The target is Gene 55 protein.

Target sequence: MSILTTAEEIINGQRAQDYGDAKENHERIATLWGAYKRGVEFTPEDVAVMMILLKIARFMENGYHQDTVVDIAGYAGVLEKMQLPEDERYPKGPRQWDTLLDVPADVKTVTNATGVKWIYYPNGLHHTKVGKRRWSGGNASSHEERMRGPFTEVAE

Starting minibinder sequence: SRSSSEERRALLALAEAFRNVKEYLEKRGDESSEVLRVLKEAFEEIKEYFAESGNPEVKEIVLSL

Structure prediction before any mutation:
């Protein structure tokens, strides 16, 4: 059990940004390979597998080098994350919306781009109607500042 | 020279990587493919490399894989 956890810890040490960059690069490589090898459609997953094969060949020729192992583990991590549903690939950030109108009914509290806190209406003396919902809060130095998106979900 | 902790981590990372590739190929329905055969042979050679290090902990991991 800890053996599998150790390998996963190496892979999951990558940031979500590093995964996104790698996936985009794999998509670009797949497009280039498909343009070169006509009649074959490459996927980003195919790219990851073929890069792993390249690094394994390097290992078999040159023996152990830490960067070879790190590269193999990195490509395998990208491959694994591609197999996951998007909402499971990396830790979710808080949800965001451009306007209060876009905020789903299940969200009670958001903070706007300037740090202004908005609470779905129950009790405030100050409220703003946006669509069918009333929001309490939004105090700021100006109306523009309190309404500036994006609006970020605040966990309870 | 490399520490036994480094060798252990490297071997485990490689084992996980091979598992991920194997699972991907199996999902694709390519279980009997030449690629899977070559990967299995390569991983056996890599395990042999680590077993030759003389580290008992690493050798025990090789035997479990």
């Amino acid at each position: 059990m800890s053996i599998l956890t150790t390998a996963e810890e190496i892979i999951n040490g990558q940031r979500a940004q590093d995964y996104g960059d790698a996936k985009e690069n794999h998509e670009r490589i797949a497009t280039l390979w498909g343009a070169y090898k006509r009649g074959v459609e490459f996927t980003p997953e195919d790219v990851a597998v073929m890069m792993i094969l390249l690094k394994i060949a390097r290992f078999m020729e040159n023996g152990y080098h830490q960067d070879t192992v790190v590269d193999i583990a990195g490509y395998a991590g990208v491959l694994e994350k591609m197999q996951l549903p998007e909402d499971e690939r990396y830790p979710k950030g808080p949800r965001q919306w451009d306007t209060l109108l876009d905020v789903p009914a299940d969200v009670k509290t958001v903070t706007n781009a300037t740090g202004v806190k908005w609470i779905y209406y129950p009790n405030g003396l100050h409220h703003t109607k946006v669509g069918k919902r009333r929001w309490s809060g939004g105090n700021a130095s100006s109306h523009e500042e309190r309404m500036r998106g994006p609006f970020t979900e605040v966990a309870e | 020279s490399r520490s036994s902790s480094e060798e252990r981590r490297a071997l485990l990372a490689l084992a996980e990587a091979f598992r991920n590739v194997k699972e991907y190929l199996e999902k694709r329905g390519d279980e009997s493919s030449e690629v899977l055969r070559v990967l299995k042979e390569a991983f056996e050679e890599i395990k042999e490399y680590f077993a030759e290090s003389g580290n008992p902990e690493v050798k025990e991991i090789v035997l479990s894989l």

All structures and outcomes described here were predicted by computer, and no binding was measured.

## Trial 1: F18D and E45D

The starting binder served as the working design. It had no reliable position on the target, so its residues had no assignable contacts. F18D replaced an aromatic ring in binder helix 1 with an acid, and E45D shortened an acid in helix 2. The pair was computed to be unfavorable. The mutant could not be placed reliably either, leaving no contacts to explain the result.

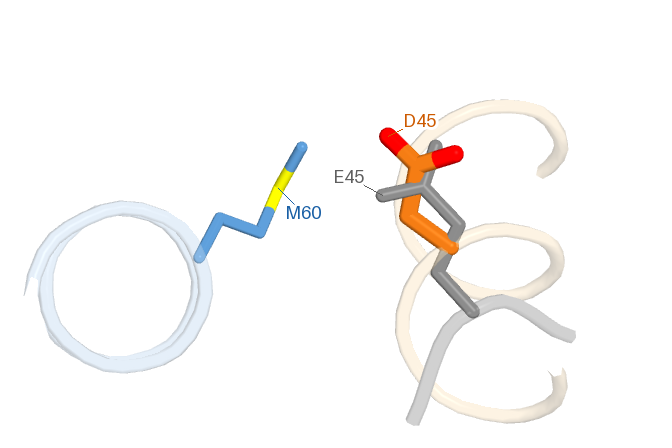
Binder mutation E45D with target M60, showing the old side chain in gray, the new one in orange and the target residue in blue. The close-ups each come from a single predicted structure, whose polar contacts are dashed; the text goes by what most predictions agree on, which may be fewer bonds.

## Trial 2: R2S and A10V

R2S removed a positive charge from the binder's opening loop, while A10V added a branched side chain to helix 1. Neither original residue had a known partner. Predicted affinity fell. Valine suits a helix less well than alanine does, but with the binding arrangement still uncertain, that was only a possible cause.

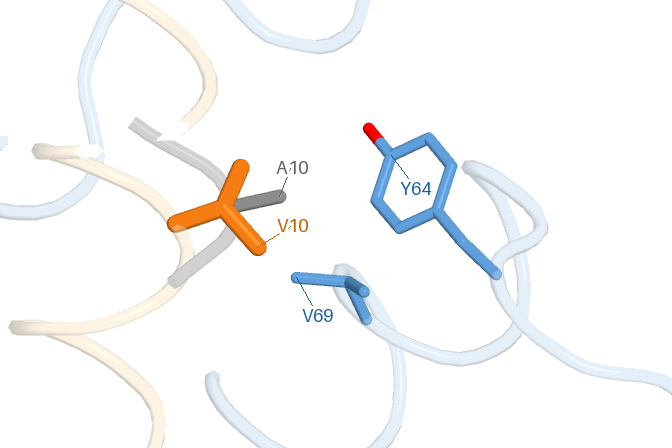
Binder mutation A10V with target Y64 and V69.

## Trial 3: Y24T and E45I

Y24T traded a large ring in binder helix 1 for a small polar group, and E45I made a helix 2 position hydrophobic, both at sites without defined contacts. The mutations were predicted to diminish binding. No dependable pose emerged to show which one mattered.

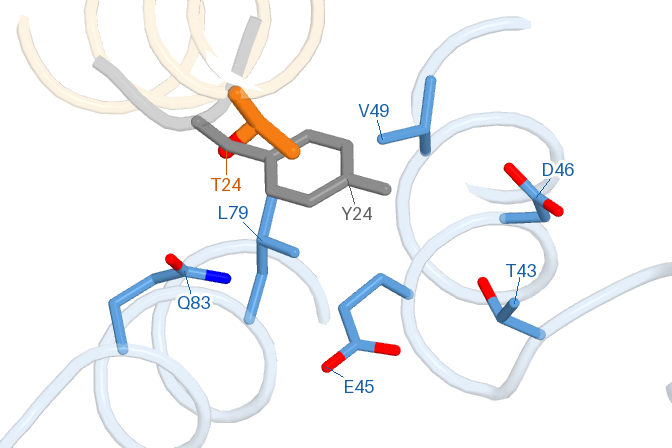
Binder mutation Y24T with target T43, E45, D46, V49, L79 and Q83.

## Trial 4: E6S and A10M

Two binder helix 1 residues without established partners changed together: E6S removed an acid, and A10M introduced a long, flexible hydrophobic side chain. This combination was expected to hurt. The binder remained unsettled despite the added nonpolar surface.

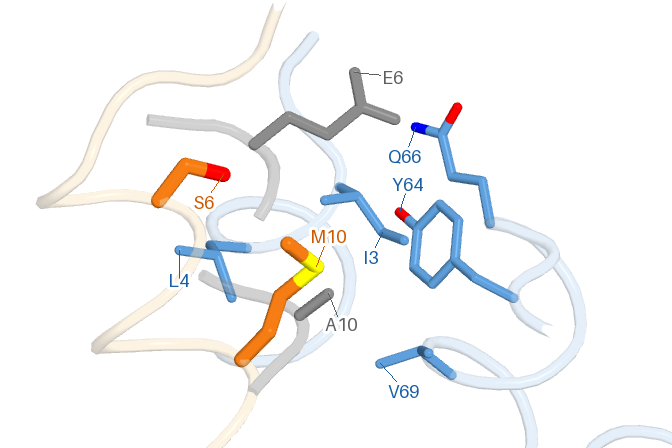
Binder mutations A10M and E6S with target I3, L4, Y64, Q66 and V69.

## Trial 5: E16K and A17E

E16K reversed a charge in binder helix 1, and A17E put an acid next door. What the old residues touched was unknown. The changes were predicted to be damaging. Without a trustworthy complex, the loss could not be traced to any particular charge interaction.

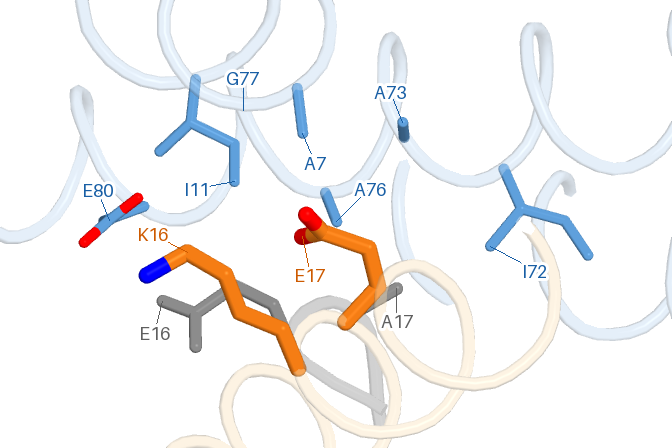
Binder mutations A17E and E16K with target A7, I11, I72, A73, A76, G77 and E80.

## Trial 6: Y24R and V35P

Y24R exchanged an aromatic residue for a basic one in binder helix 1, and V35P placed proline in helix 2. Neither site had assigned contacts. Predicted affinity fell, and the pose stayed uncertain. Proline lacks the backbone hydrogen used in helical hydrogen bonds, so it may have disturbed the fold, though the loss of tyrosine could also have mattered.

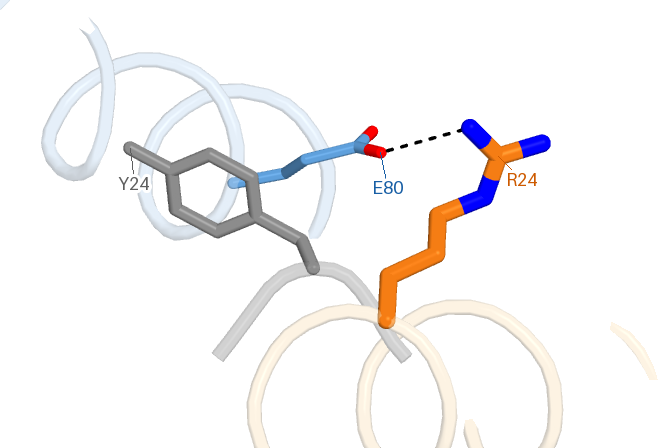
Binder mutation Y24R with target E80, with the old binder overlaid on the new pose.

## Trial 7: E45L and F50I

In binder helix 2, E45L replaced an acid and F50I replaced an aromatic ring, neither with a known partner. The two aliphatic substitutions were computed to be unfavorable together. The mutant found no convincing position on the target, so the cause remained open.

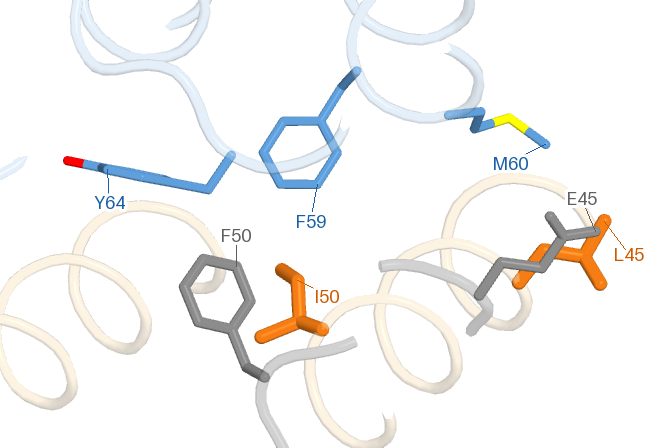
Binder mutations F50I and E45L with target F59, M60 and Y64.

## Trial 8: A10P and N20S

A10P introduced proline into binder helix 1, and N20S shortened a polar side chain farther along it. The original contacts were undefined. The pair was expected to hurt binding. A distorted helix was a plausible reason, although there was no reliable interface against which to check it.

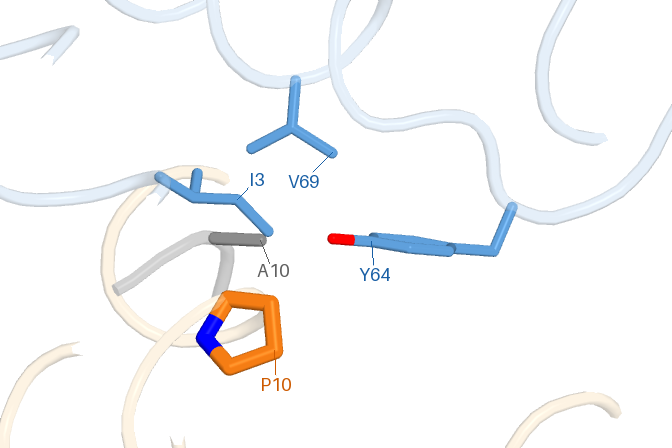
Binder mutation A10P with target I3, Y64 and V69.

## Trial 9: E6F and L12F

E6F and L12F added aromatic rings to binder helix 1, at positions with no established contacts. Together they were predicted to diminish binding. Large rings can anchor an interface when they meet a matching surface, but these produced no well-defined fit.

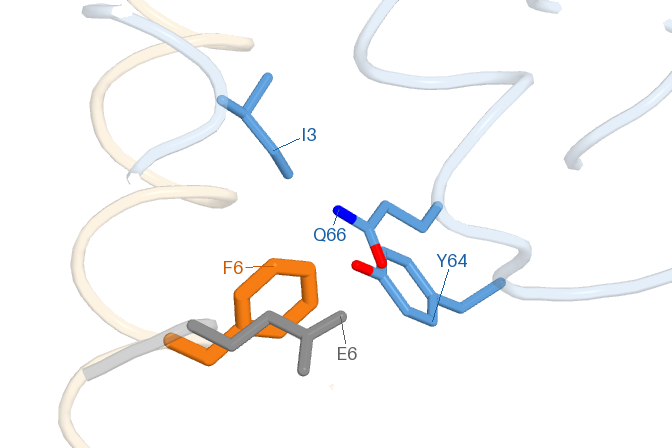
Binder mutation E6F with target I3, Y64 and Q66.

## Trial 10: R28E and E45Q

R28E reversed a charge near the end of binder helix 1, and E45Q neutralized one in helix 2. Neither old side chain had an identifiable partner. Predicted affinity fell. The binder's placement remained too doubtful to explain why.

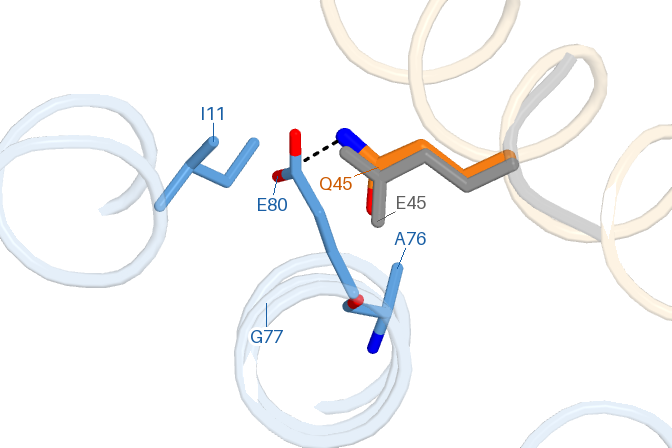
Binder mutation E45Q with target I11, A76, G77 and E80, with the old binder overlaid on the new pose.

## Trial 11: A17G and E45G

A17G and E45G removed a side chain from each of the binder's first two helices, at sites without known contacts. The combination was predicted to be damaging, and no clear pose appeared. Flexible glycines may have loosened the helices, although every other replacement tried for binder E45 had also been part of an unfavorable pair.

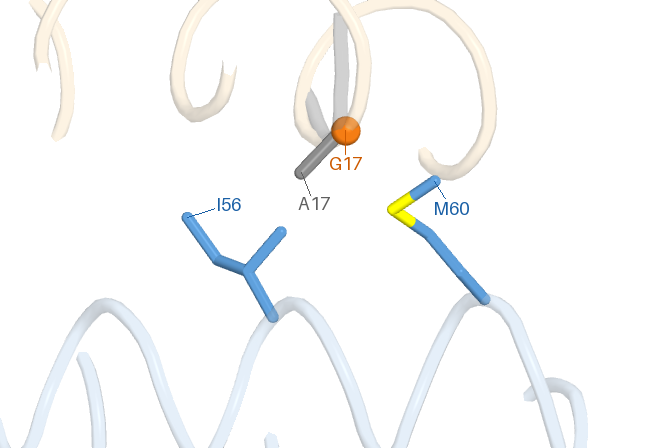
Binder mutation A17G with target I56 and M60, with the old binder overlaid on the new pose.

## Trial 12: R9D and N20I

R9D reversed a charge in binder helix 1, and N20I swapped a polar amide for a hydrophobic side chain on the same helix. Neither original residue had defined contacts. Predicted affinity rose sharply, and both mutations entered the working design.

The binder now took up a clear position. Its I20 rested against target A76 and E80, while its D9 only grazed target S2 and I3. Isoleucine plausibly suited the alanine methyl group and the nonpolar stem of the glutamate. That made N20I the likelier contributor, but the two mutations were not tested separately.

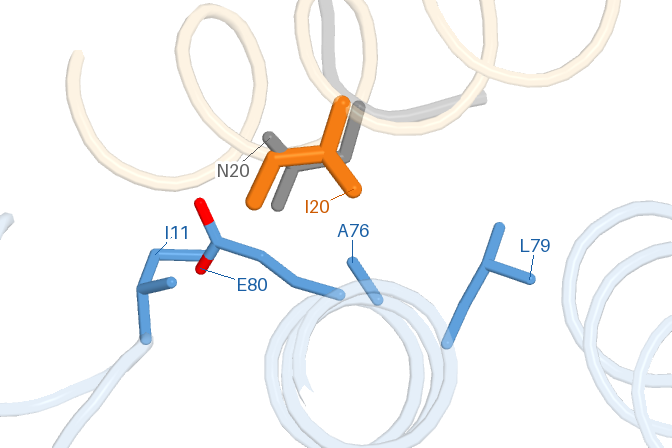
Binder mutation N20I with target I11, A76, L79 and E80.

## Trial 13: L14P and K27E

L14P and K27E both altered binder helix 1. L14 had been nestled against target V69 and I72, whereas K27 had only brushed target Q83. The pair was computed to be strongly unfavorable and was not kept.

P14 retained just a glancing contact with target I72, and E27 had no consistent partner. Binder A10 lost target V69, binder I46 lost target M60, and binder Y49 lost its hydrogen bond to the backbone of target Y64. New packing by binder D9, V21 and A42, on target I3, V49 and M60 respectively, evidently did not compensate. Proline may have both removed a hydrophobic anchor and bent the helix, shifting the wider interface, though K27E could have contributed.

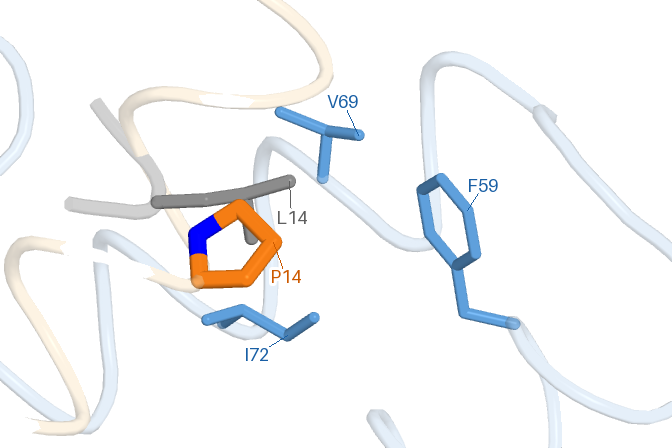
Binder mutation L14P with target F59, V69 and I72.

## Trial 14: A13Q and I46K

A13Q enlarged a binder helix 1 residue that had sat against target A7. I46K put a charge in helix 2, where isoleucine had covered target F59 and M60. These mutations were predicted to diminish binding greatly, and the working design stayed as it was.

Q13 lay against target L4 instead, as did binder E16. K46 still reached target F59 and M60 and added a hydrogen bond to the M60 backbone. However, binder E6 lost its packing and hydrogen bond with target Y64, and binder Y49 lost its packing with target G63. Burying lysine against nonpolar residues may have been costly, or glutamine may have crowded a close approach between helices. Either way, gaining a hydrogen bond did not guarantee a better interface.

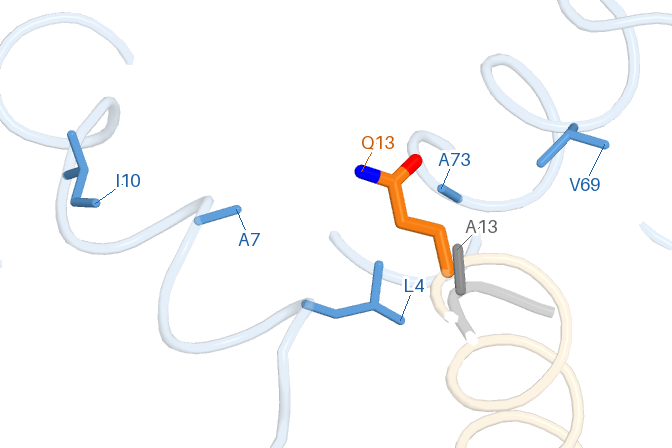
Binder mutation A13Q with target L4, A7, I10, V69 and A73.

## Trial 15: A17S and I61F

A17S added a hydroxyl to a binder helix 1 residue that had leaned on target I72. I61F enlarged a helix 3 residue with no lasting target contact. The pair was predicted to be advantageous, and both mutations were carried forward.

S17 made only light contact with target I72, A73 and A76, and F61 still did not engage the target. Elsewhere, binder V21 gained packing against target V49. The contacts at the mutated sites did not explain the improvement. Either change might have subtly adjusted how the helical bundle sat, bringing the two valines together.

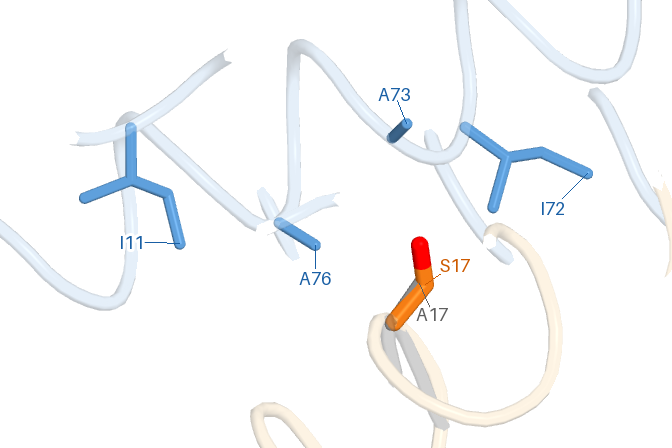
Binder mutation A17S with target I11, I72, A73 and A76.

## Trial 16: R2I and S32A

R2I replaced a binder loop arginine that had lain against target Y64. S32A changed a helix 2 residue with no regular target partner. The mutations were predicted to be tolerated, with essentially no change in binding, and were not adopted.

I2 also packed against target Y64, while A32 stayed out of the interface. Binder D9 gained packing with target S2 and I3 and a hydrogen bond to the I3 backbone, but binder V21 lost target V49. These shifts may have cancelled out. Both arginine and isoleucine offer a hydrocarbon surface to a tyrosine ring, which could explain why either fitted.

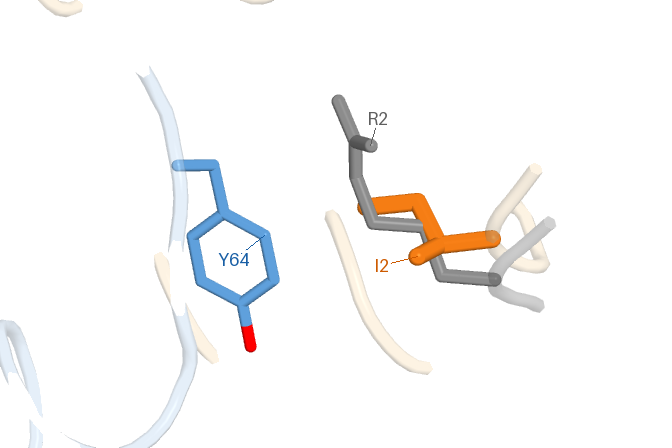
Binder mutation R2I with target Y64.

## Trial 17: I20H and F50D

I20H put a polar ring in binder helix 1, where isoleucine had contacted target A76, L79 and E80. F50D put an acid in helix 2, where phenylalanine had met target F59 and Y64. Predicted affinity fell steeply, and the pair was discarded.

The binder no longer had a reliable pose. Each mutation removed a hydrophobic side chain from a different part of the interface, so losing either anchor, or both, probably undid the fit.

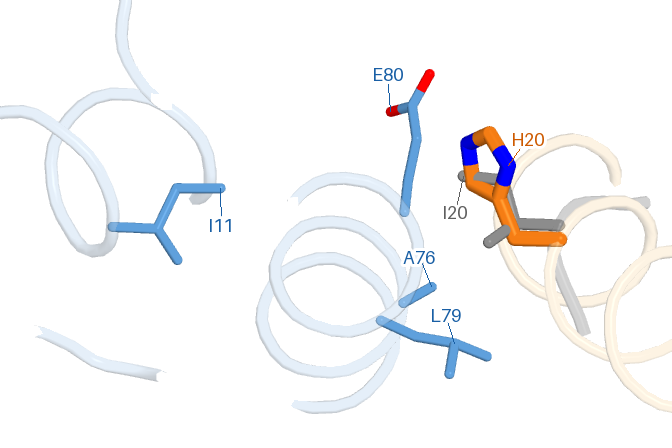
Binder mutation I20H with target I11, A76, L79 and E80.

## The final design

The best design came from trial 15 and carried R9D, A17S, N20I and I61F. It had a confidently modelled interface and was predicted to bind far better than the start.

Final sequence: SRSSSEERDALLALAESFRIVKEYLEKRGDESSEVLRVLKEAFEEIKEYFAESGNPEVKEFVLSL

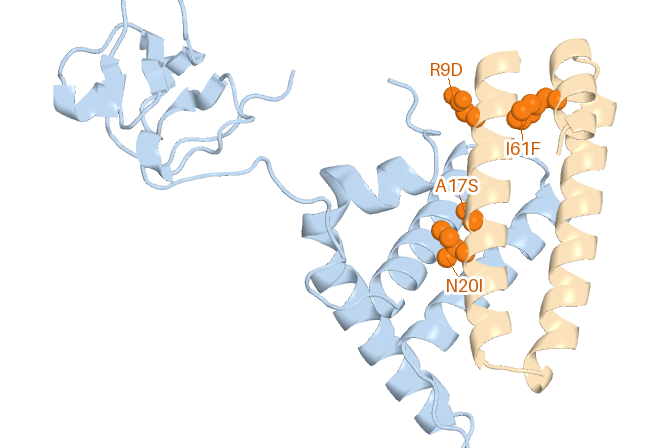
The whole final complex, with the target in pale blue, the binder in pale orange and side chains that differ from the start as orange spheres.

## What this target wants

The predictions favored a largely hydrophobic face built from two binder helices. On helix 1, they favored isoleucine at position 20 against target A76, L79 and E80; designs with asparagine, serine or histidine there all fared worse, though other positions changed too. Binder A10 and L14 covered the target patch of Y64, V69 and I72. Binder F18 met target I56, binder V21 met target V49, and binder Y24 spread across target E45, V49, L79 and Q83. The best design kept small side chains at binder positions 13 and 17.

On helix 2, the favored arrangement placed aliphatic L39 against target L53 and aliphatic I46 against target F59 and M60, with binder E45 also resting on M60. The binder's aromatic Y49 and F50 met target F59 and Y64, with Y49 hydrogen bonding to the Y64 backbone.

Other polar contacts completed the model, although none was tested alone. Binder R19 and R28 formed salt bridges with target E80 and D46 respectively, and binder E6 hydrogen bonded to target Y64. Binder position 2 appeared to accept either arginine or isoleucine.

With the caution that every mutation came in a pair, the predictions argued against proline or glycine in the binding helices, extra bulk at binder position 13, and polar or charged replacements at binder positions 20, 46 and 50.